The binder covers a largely helical surface of a nucleotidyltransferase domain-containing protein from the DPANN group, where phenylalanines and small alanines form a hydrophobic patch bordered by lysines and arginines. All structures and outcomes described here are computed predictions rather than experimental measurements.

Target sequence: MNLDRNVDRLVNQLKRDKSVLAVYLFGSHGTRRETPLSDVDICVFTKTTTKSDILNIKSFGSDKFDISLFDTLPIYLKSEVFKGKPLFVRDRYFIAEKFAQSFRQYQDFKKYERGFWDAARKKALA

Starting binder sequence: MTQVEHFSLVAPLARNEKELTLIYQFFVEQVRKHAKEDGEPDEEEEAQVRRAYEEFLRALRRLRRRQ

Here is the predicted structure of the unmutated complex.
């Protein structure tokens, strides 16, 4: 059984929920802490992200599929989602808005992160 | 949604030339990365993204000159 068939089945299940506006495959960057088949990262975009949305959408996860809602991700992972592959897009304009918003936030985060580490470095050398 | 389609939807949302260029660099990087994974260069898609970037950049520069 190939991975593409299981991914297709998951996407078909997710898109039945009309609140699901897009599904991305991301995080294919394996590390030494991951097995090749144990961590397929799926990101789901919803118009709103309530606790009910989180519980319902995450319920489609398994040992093979790690499902996250986009709005719950830390900013550095939001940028990684957009490096992945769109598996399903219901509303491309919504996704473009999300990209612009999170990309801008990530640029601001990188600026803050550099300042934080520069200050920490100065304290360590003092 | 293709990389050129996605970029074309995002480009009008850029606040200035610097942001537009950073966004463009992101999408070119994705086109090049996916081409390497497929084992085929996608010169046409990269050219399409570049043409869209150049069109929008020219538009931004014209608006700036009028101000």
């Amino acid at each position: 059984m190939n991975l593409d068939r299981n991914v297709d089945r998951l996407v078909n299940q997710l898109k039945r929920d009309k609140s699901v506006l897009a599904v991305y495959l991301f995080g294919s960057h394996g590390t030494r802490r991951e097995t090749p088949l144990s961590d397929v990262d799926i990101c789901v975009f919803t118009k709103t992200t309530t606790k009910s949305d989180i519980l319902n959408i995450k319920s489609f996860g398994s040992d093979k599929f790690d499902i996250s809602l986009f709005d719950t991700l830390p900013i550095y992972l939001k940028s990684e989602v957009f490096k992945g592959k769109p598996l399903f897009v219901r509303d491309r304009y919504f996704i473009a808005e999300k990209f612009a918003q999170s990309f801008r936030q990530y640029q601001d985060f990188k600026k803050y992160e550099r300042g934080f580490w520069d200050a920490a470095r100065k304290k360590a050398l003092a | 949604m293709t990389q050129v389609e996605h970029f074309s939807l995002v480009a009008p949302l850029a606040r200035n030339e610097k942001e537009l260029t950073l966004i463009y660099q992101f999408f070119v990087e994705q086109v090049r990365k996916h081409a390497k994974e497929d084992g085929e260069p996608d010169e046409e898609e990269e050219a399409q993204v570049r043409r869209a970037y150049e069109e929008f950049l020219r538009a931004l520069r014209r608006l700036r000159r009028r101000q």

The minibinder has 67 residues. Its first helix lies against target Phe82, Arg92, Tyr93, Ala96 and Phe99, while its second spans target Phe82, Lys83, Phe99, Phe103 and Arg104. Each step mutates the parent sequence, the best binder so far, and is compared with it.

The first step, Glu19Leu/Ile23Val/Glu37Asp, greatly reduces predicted binding and leaves no reliable placement on the target. Leucine cannot make binder Glu19's salt bridge to target Arg104, and valine shortens a side chain resting on target Phe99 and Phe103. Either loss could matter, whereas binder Glu37 has no consistent contact to lose.

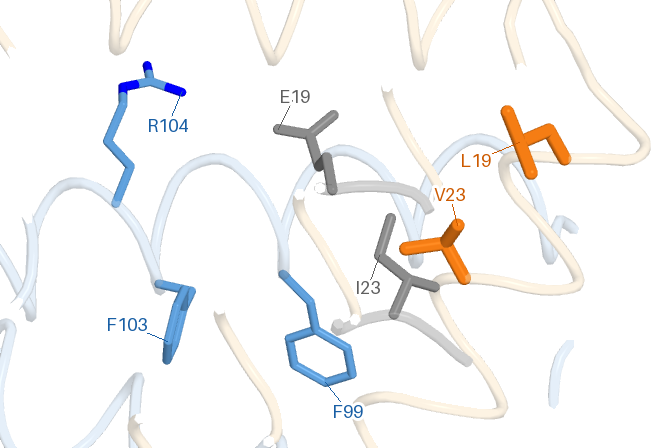
Ile23Val and Glu19Leu beside target Phe99, Phe103 and Arg104, with old side chains gray, new ones orange and target residues blue. Each close-up shows one of several predicted models, with close polar atoms joined by dashes; a bond that most other predictions lack is treated as absent in the text.

Ile23Phe is predicted to be beneficial and is carried forward. The ring, on the second helix, keeps isoleucine's contacts with target Phe99 and Phe103 and also reaches Ala100, while binder Glu19 now lies against its partner, target Arg104. The small alanine plausibly leaves room for a larger hydrophobic group.

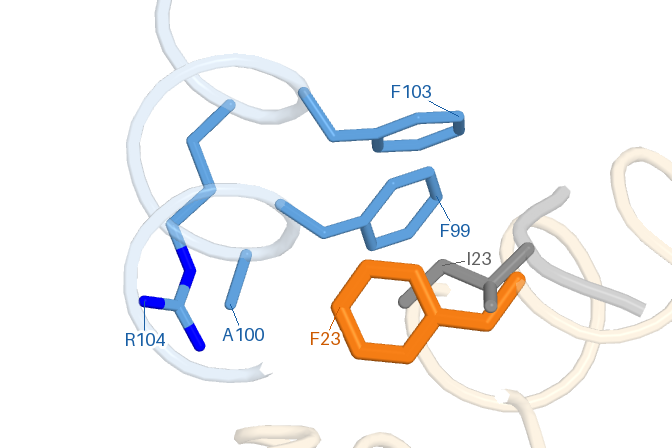
Ile23Phe with target Phe99, Ala100, Phe103 and Arg104.

With Glu5Asp/Glu19Gln/Phe26Met, the modelled interface deteriorates sharply and the binder's position becomes uncertain. In the parent, Glu5 and Glu19 pair with target Arg92 and Arg104 respectively, and Phe26 sits among target Phe82, Lys83, Phe99 and Phe103. Shortening one acid, neutralizing another and removing a central ring could each contribute.

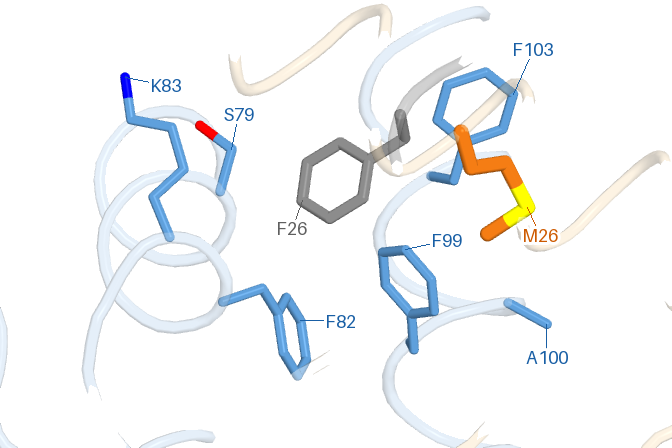
Phe26Met with target Phe82, Lys83, Phe99 and Phe103.

Glu40Val/Ala47Arg/Glu55Leu greatly improves predicted binding and joins Ile23Phe in the parent sequence. None of these positions, in a loop and the third helix, consistently touches the target before or after. Elsewhere, binder His6 gains contact with target Ala96, binder His34 hydrogen-bonds to the backbone of target Lys83, and binder Asp38 forms a salt bridge with target Lys85. The effect may be indirect, through how the helices settle, and no single mutation can be credited.

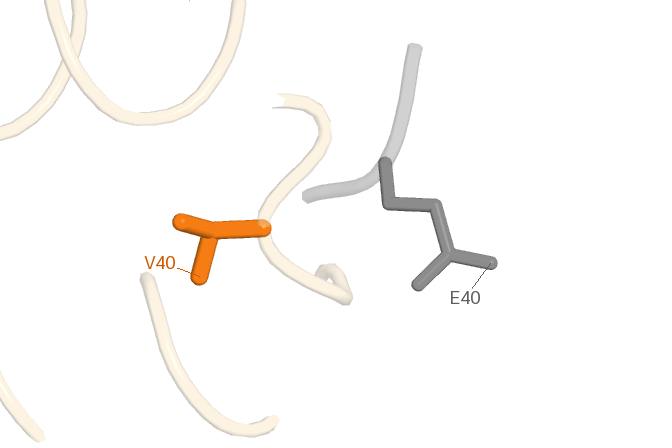
Glu40Val, with the old binder superposed on the new pose and no target residue near enough to draw.

Phe23Leu makes the design less likely to bind, by the model. Leucine still meets target Phe99 and Phe103 but no longer reaches Ala100, suggesting that it fills this space less well than the ring.

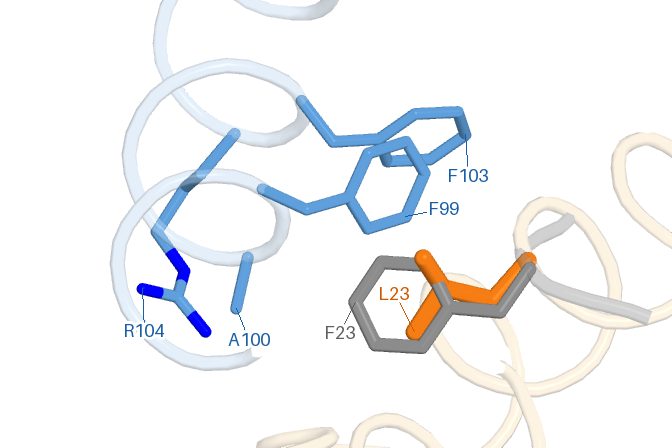
Phe23Leu with target Phe99, Ala100, Phe103 and Arg104.

Gln3His/Ala14Trp/Phe26Trp is predicted to be strongly deleterious, yielding no dependable complex. Binder Gln3 only grazes target Phe82 and Gly84, as binder Ala14 does target Arg104, whereas binder Phe26 is central to the aromatic patch. Tryptophan may be too bulky there, although the other mutations could also be responsible.

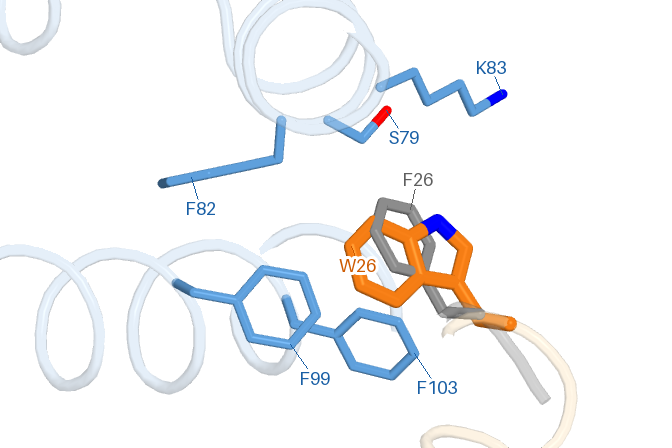
Phe26Trp superposed on the parent's pose, with target Phe82, Lys83, Phe99 and Phe103.

After His6Val/Ala14Gln/Phe26Ser, predicted binding is again much reduced, and the binder cannot be placed with confidence. The rings of binder His6 and Phe26 both lie against target Phe82 and Phe99. A short valine and a small polar serine probably leave that surface poorly covered, while the role of the loop glutamine is unresolved.

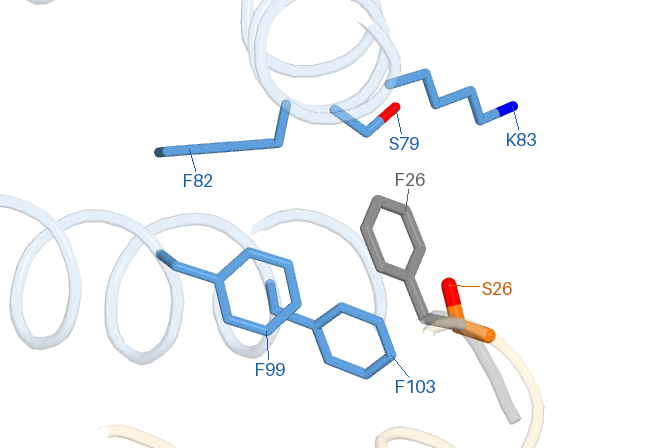
Phe26Ser superposed on the parent's pose, with target Phe82, Lys83, Phe99 and Phe103.

His6Leu leaves predicted binding essentially unchanged and is not retained. This first-helix position gives up target Phe82 and Phe99, keeps Ala96 and picks up Ile95, a suitable aliphatic partner. Binder Gln3 also gains a hydrogen bond to the backbone of target Phe82, so gains and losses may balance.

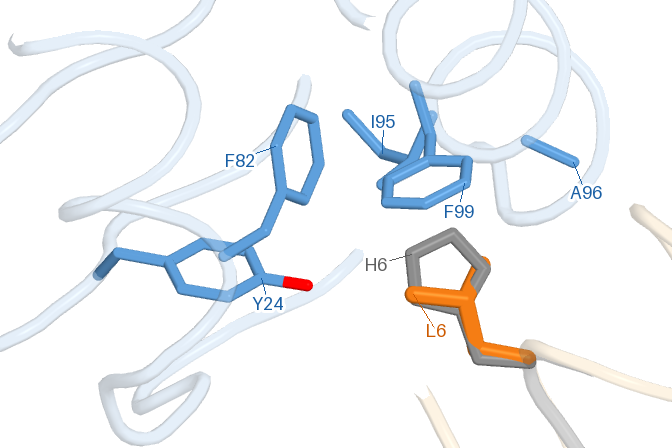
His6Leu with target Phe82, Ile95, Ala96 and Phe99.

Gln3Met is predicted to be neutral, so the parent stands. Methionine, like glutamine, only brushes target Phe82 and Gly84, presumably burying too little surface for its hydrophobicity to help.

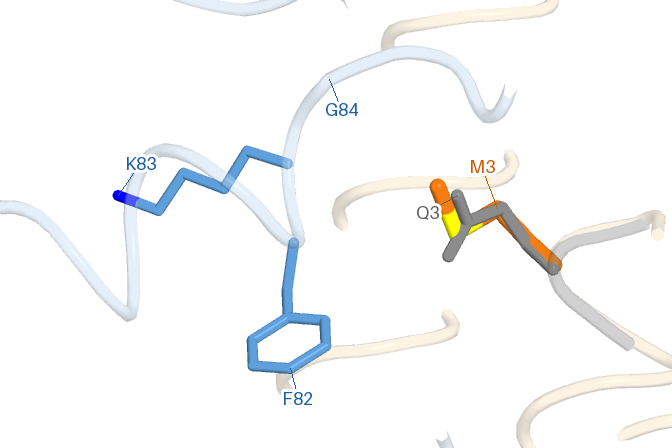
Gln3Met with target Phe82, Lys83 and Gly84.

Combining Gln3Met/His6Leu/Phe23Ile makes little difference to predicted binding, and the parent is kept. Binder Met3 now rests on target Lys83, binder Leu6 holds only target Ala96, and binder Ile23 meets target Phe99 and Phe103 without Ala100. Binder Glu19 also loses its close packing with target Arg104. The interface appears to tolerate these trades together.

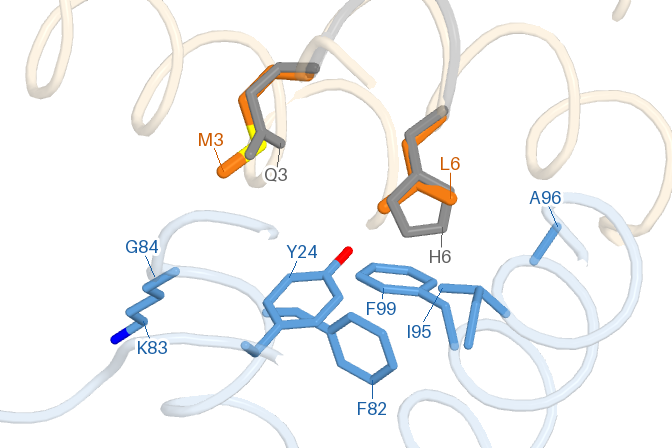
His6Leu and Gln3Met with target Phe82, Lys83, Ile95, Ala96 and Phe99.

With Gln3Val, the design is about as likely to bind as before, by the model, and the parent remains. The shorter side chain loses its marginal contact with target Phe82 and Gly84, while binder His34 gains a hydrogen bond to the Gly84 backbone. Binder position 3 thus seems to contribute little.

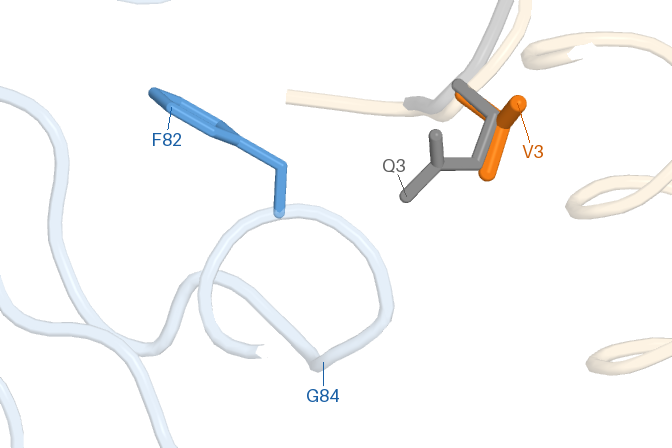
Gln3Val with target Phe82 and Gly84.

Leu9Arg/Phe26Met/Lys33Trp severely reduces predicted binding, and no convincing arrangement emerges. Binder Leu9 lies on target Arg92 and Tyr93, so arginine there may bring like charges together. The same step removes the central ring and binder Lys33, which hydrogen-bonds to the backbone of target Lys83, leaving the causes entangled.

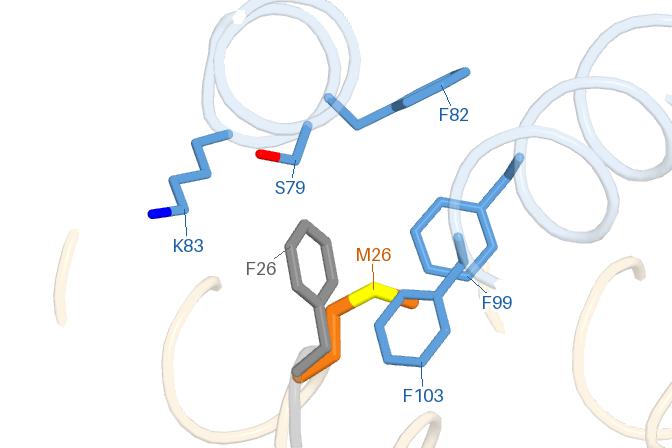
Phe26Met superposed on the parent's pose, with target Phe82, Lys83, Phe99 and Phe103.

Under Glu5Arg/Glu19Arg/Leu22Met, the modelled interface deteriorates greatly and no longer has a well-defined geometry. The charge reversals put arginine near target Arg92, which binder Glu5 now only skims, and opposite target Arg104, the salt-bridge partner of binder Glu19. Repulsion is a likely cause, although replacing binder Leu22 on target Phe103 may add to it.

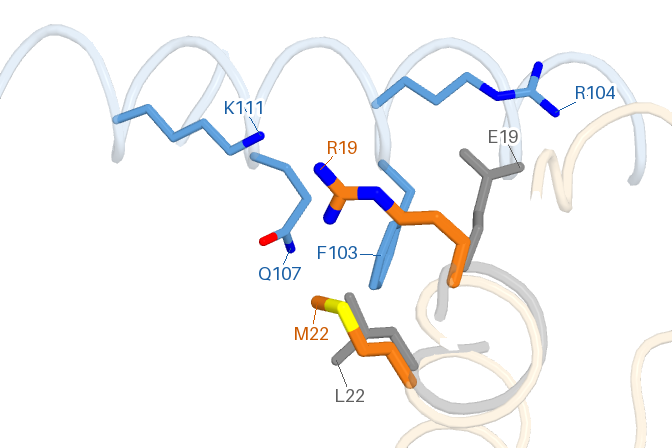
Glu19Arg and Leu22Met superposed on the parent's pose, with target Phe103, Arg104, Gln107 and Lys111.

Phe23Trp/Phe26Met/Phe27Tyr is predicted to be deleterious. Binder Trp23 retains target Phe99, Ala100 and Phe103, and binder Tyr27 retains Phe99, but methionine reaches only Phe99, giving up target Phe82, Lys83 and Phe103. Binder His6 also loses target Ala96 and Phe99, although binder Glu19 gains Phe103. Thinner coverage of the patch is a plausible cause, yet Met26 does not by itself preclude a modelled complex.

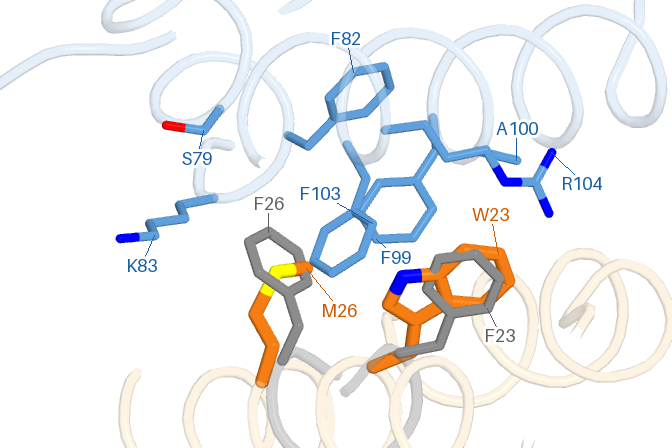
Phe23Trp and Phe26Met with target Phe82, Lys83, Phe99, Ala100 and Phe103.

Ala14Glu reduces predicted binding. The loop alanine lightly touches target Arg104, but the glutamate pairs with target Arg92 instead, and the binder sits differently. A new salt bridge need not help when the rest of the interface shifts with it.

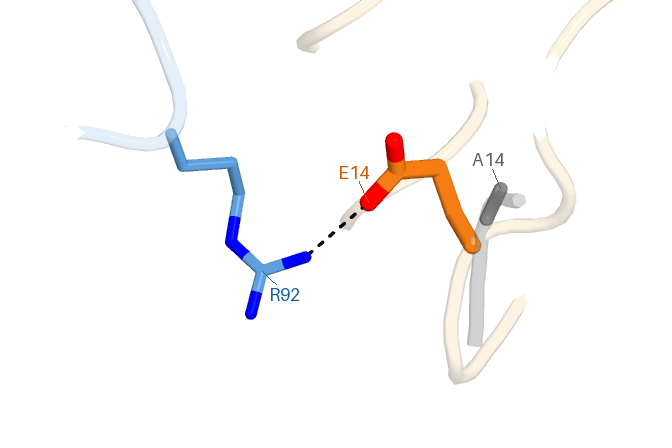
Ala14Glu with target Arg92, the old binder superposed on the new pose.

Phe23Ile is predicted to be neutral, and phenylalanine stays. Isoleucine keeps target Phe99 and Phe103 and loses Ala100, just as leucine does, so reaching Ala100 is not essential in this parent. The contacts explain neither why leucine fares worse nor why phenylalanine's earlier advantage disappears.

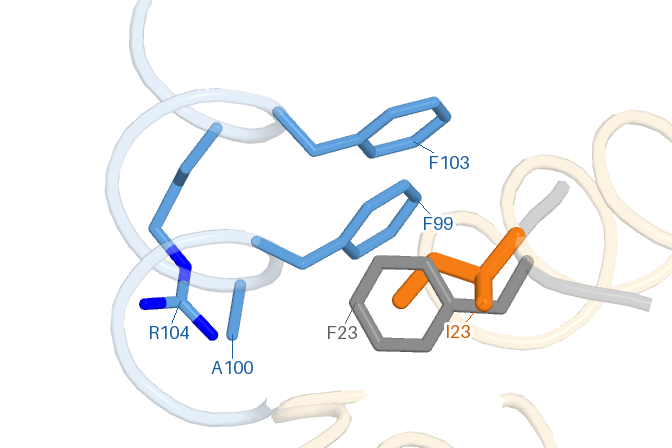
Phe23Ile with target Phe99, Ala100, Phe103 and Arg104.

With His6Leu/Phe23Ile/Phe26Val, the modelled interface deteriorates. Binder Leu6 and Ile23 make the same contacts as in their single mutants, but valine scarcely reaches target Phe99 and Phe103 and loses Phe82 and Lys83. Because the first two mutations are neutral singly, and jointly alongside Gln3Met, the smaller side chain at position 26 is the likeliest cause.

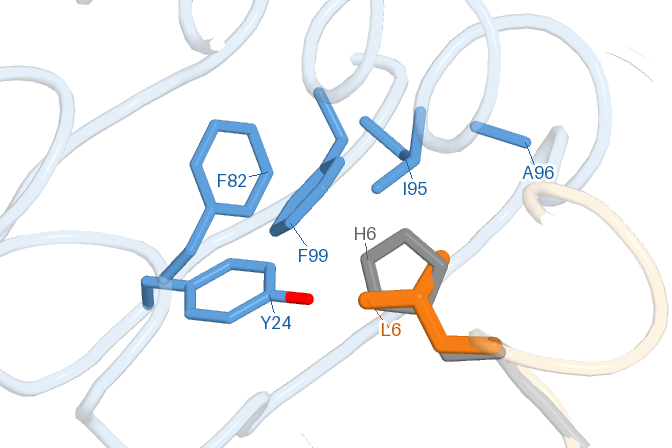
His6Leu with target Phe82, Ile95, Ala96 and Phe99.

The best design overall carries Ile23Phe/Glu40Val/Ala47Arg/Glu55Leu. Its interface is modelled with confidence, and its predicted binding is greatly improved over the start.

Final binder sequence: MTQVEHFSLVAPLARNEKELTLFYQFFVEQVRKHAKEDGVPDEEEERQVRRAYELFLRALRRLRRRQ

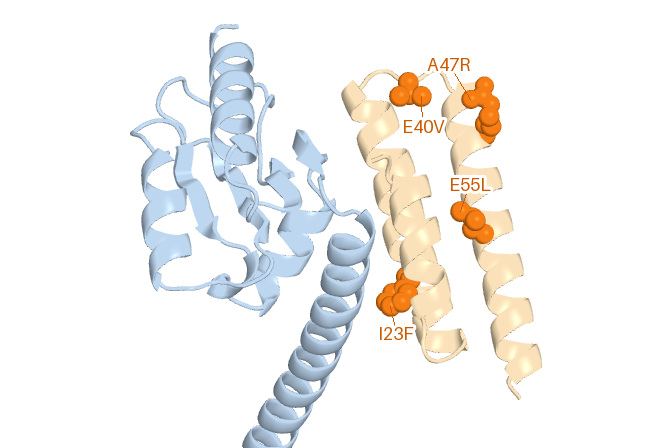
The whole final complex, with the target pale blue, the binder pale orange and side chains that differ from the start as orange spheres.

The predictions favor a binder that covers target Phe82, Phe99 and Phe103 with closely fitting hydrophobic side chains. Binder position 26 is best served by phenylalanine, as every variant replacing it fares worse, though always with other mutations present. Position 23 suits phenylalanine or isoleucine better than leucine, with binder Leu22 and Phe27 alongside. Binder Leu9, Val10 and Leu13 cover the target helix from Arg92 to Ala100, while position 6 accepts histidine or leucine and position 3 is permissive.

At the basic rim, the favored design pairs binder Glu19 with target Arg104 and binder Asp38 with target Lys85, and binder Lys33 and His34 hydrogen-bond to the backbone of target Lys83. Away from the interface, binder Val40, Arg47 and Leu55 are favored as a set. The predictions argue against an acid at binder position 14, and against combinations that shrink or enlarge the central ring, remove the charge of Glu19, or set arginines opposite the target's own.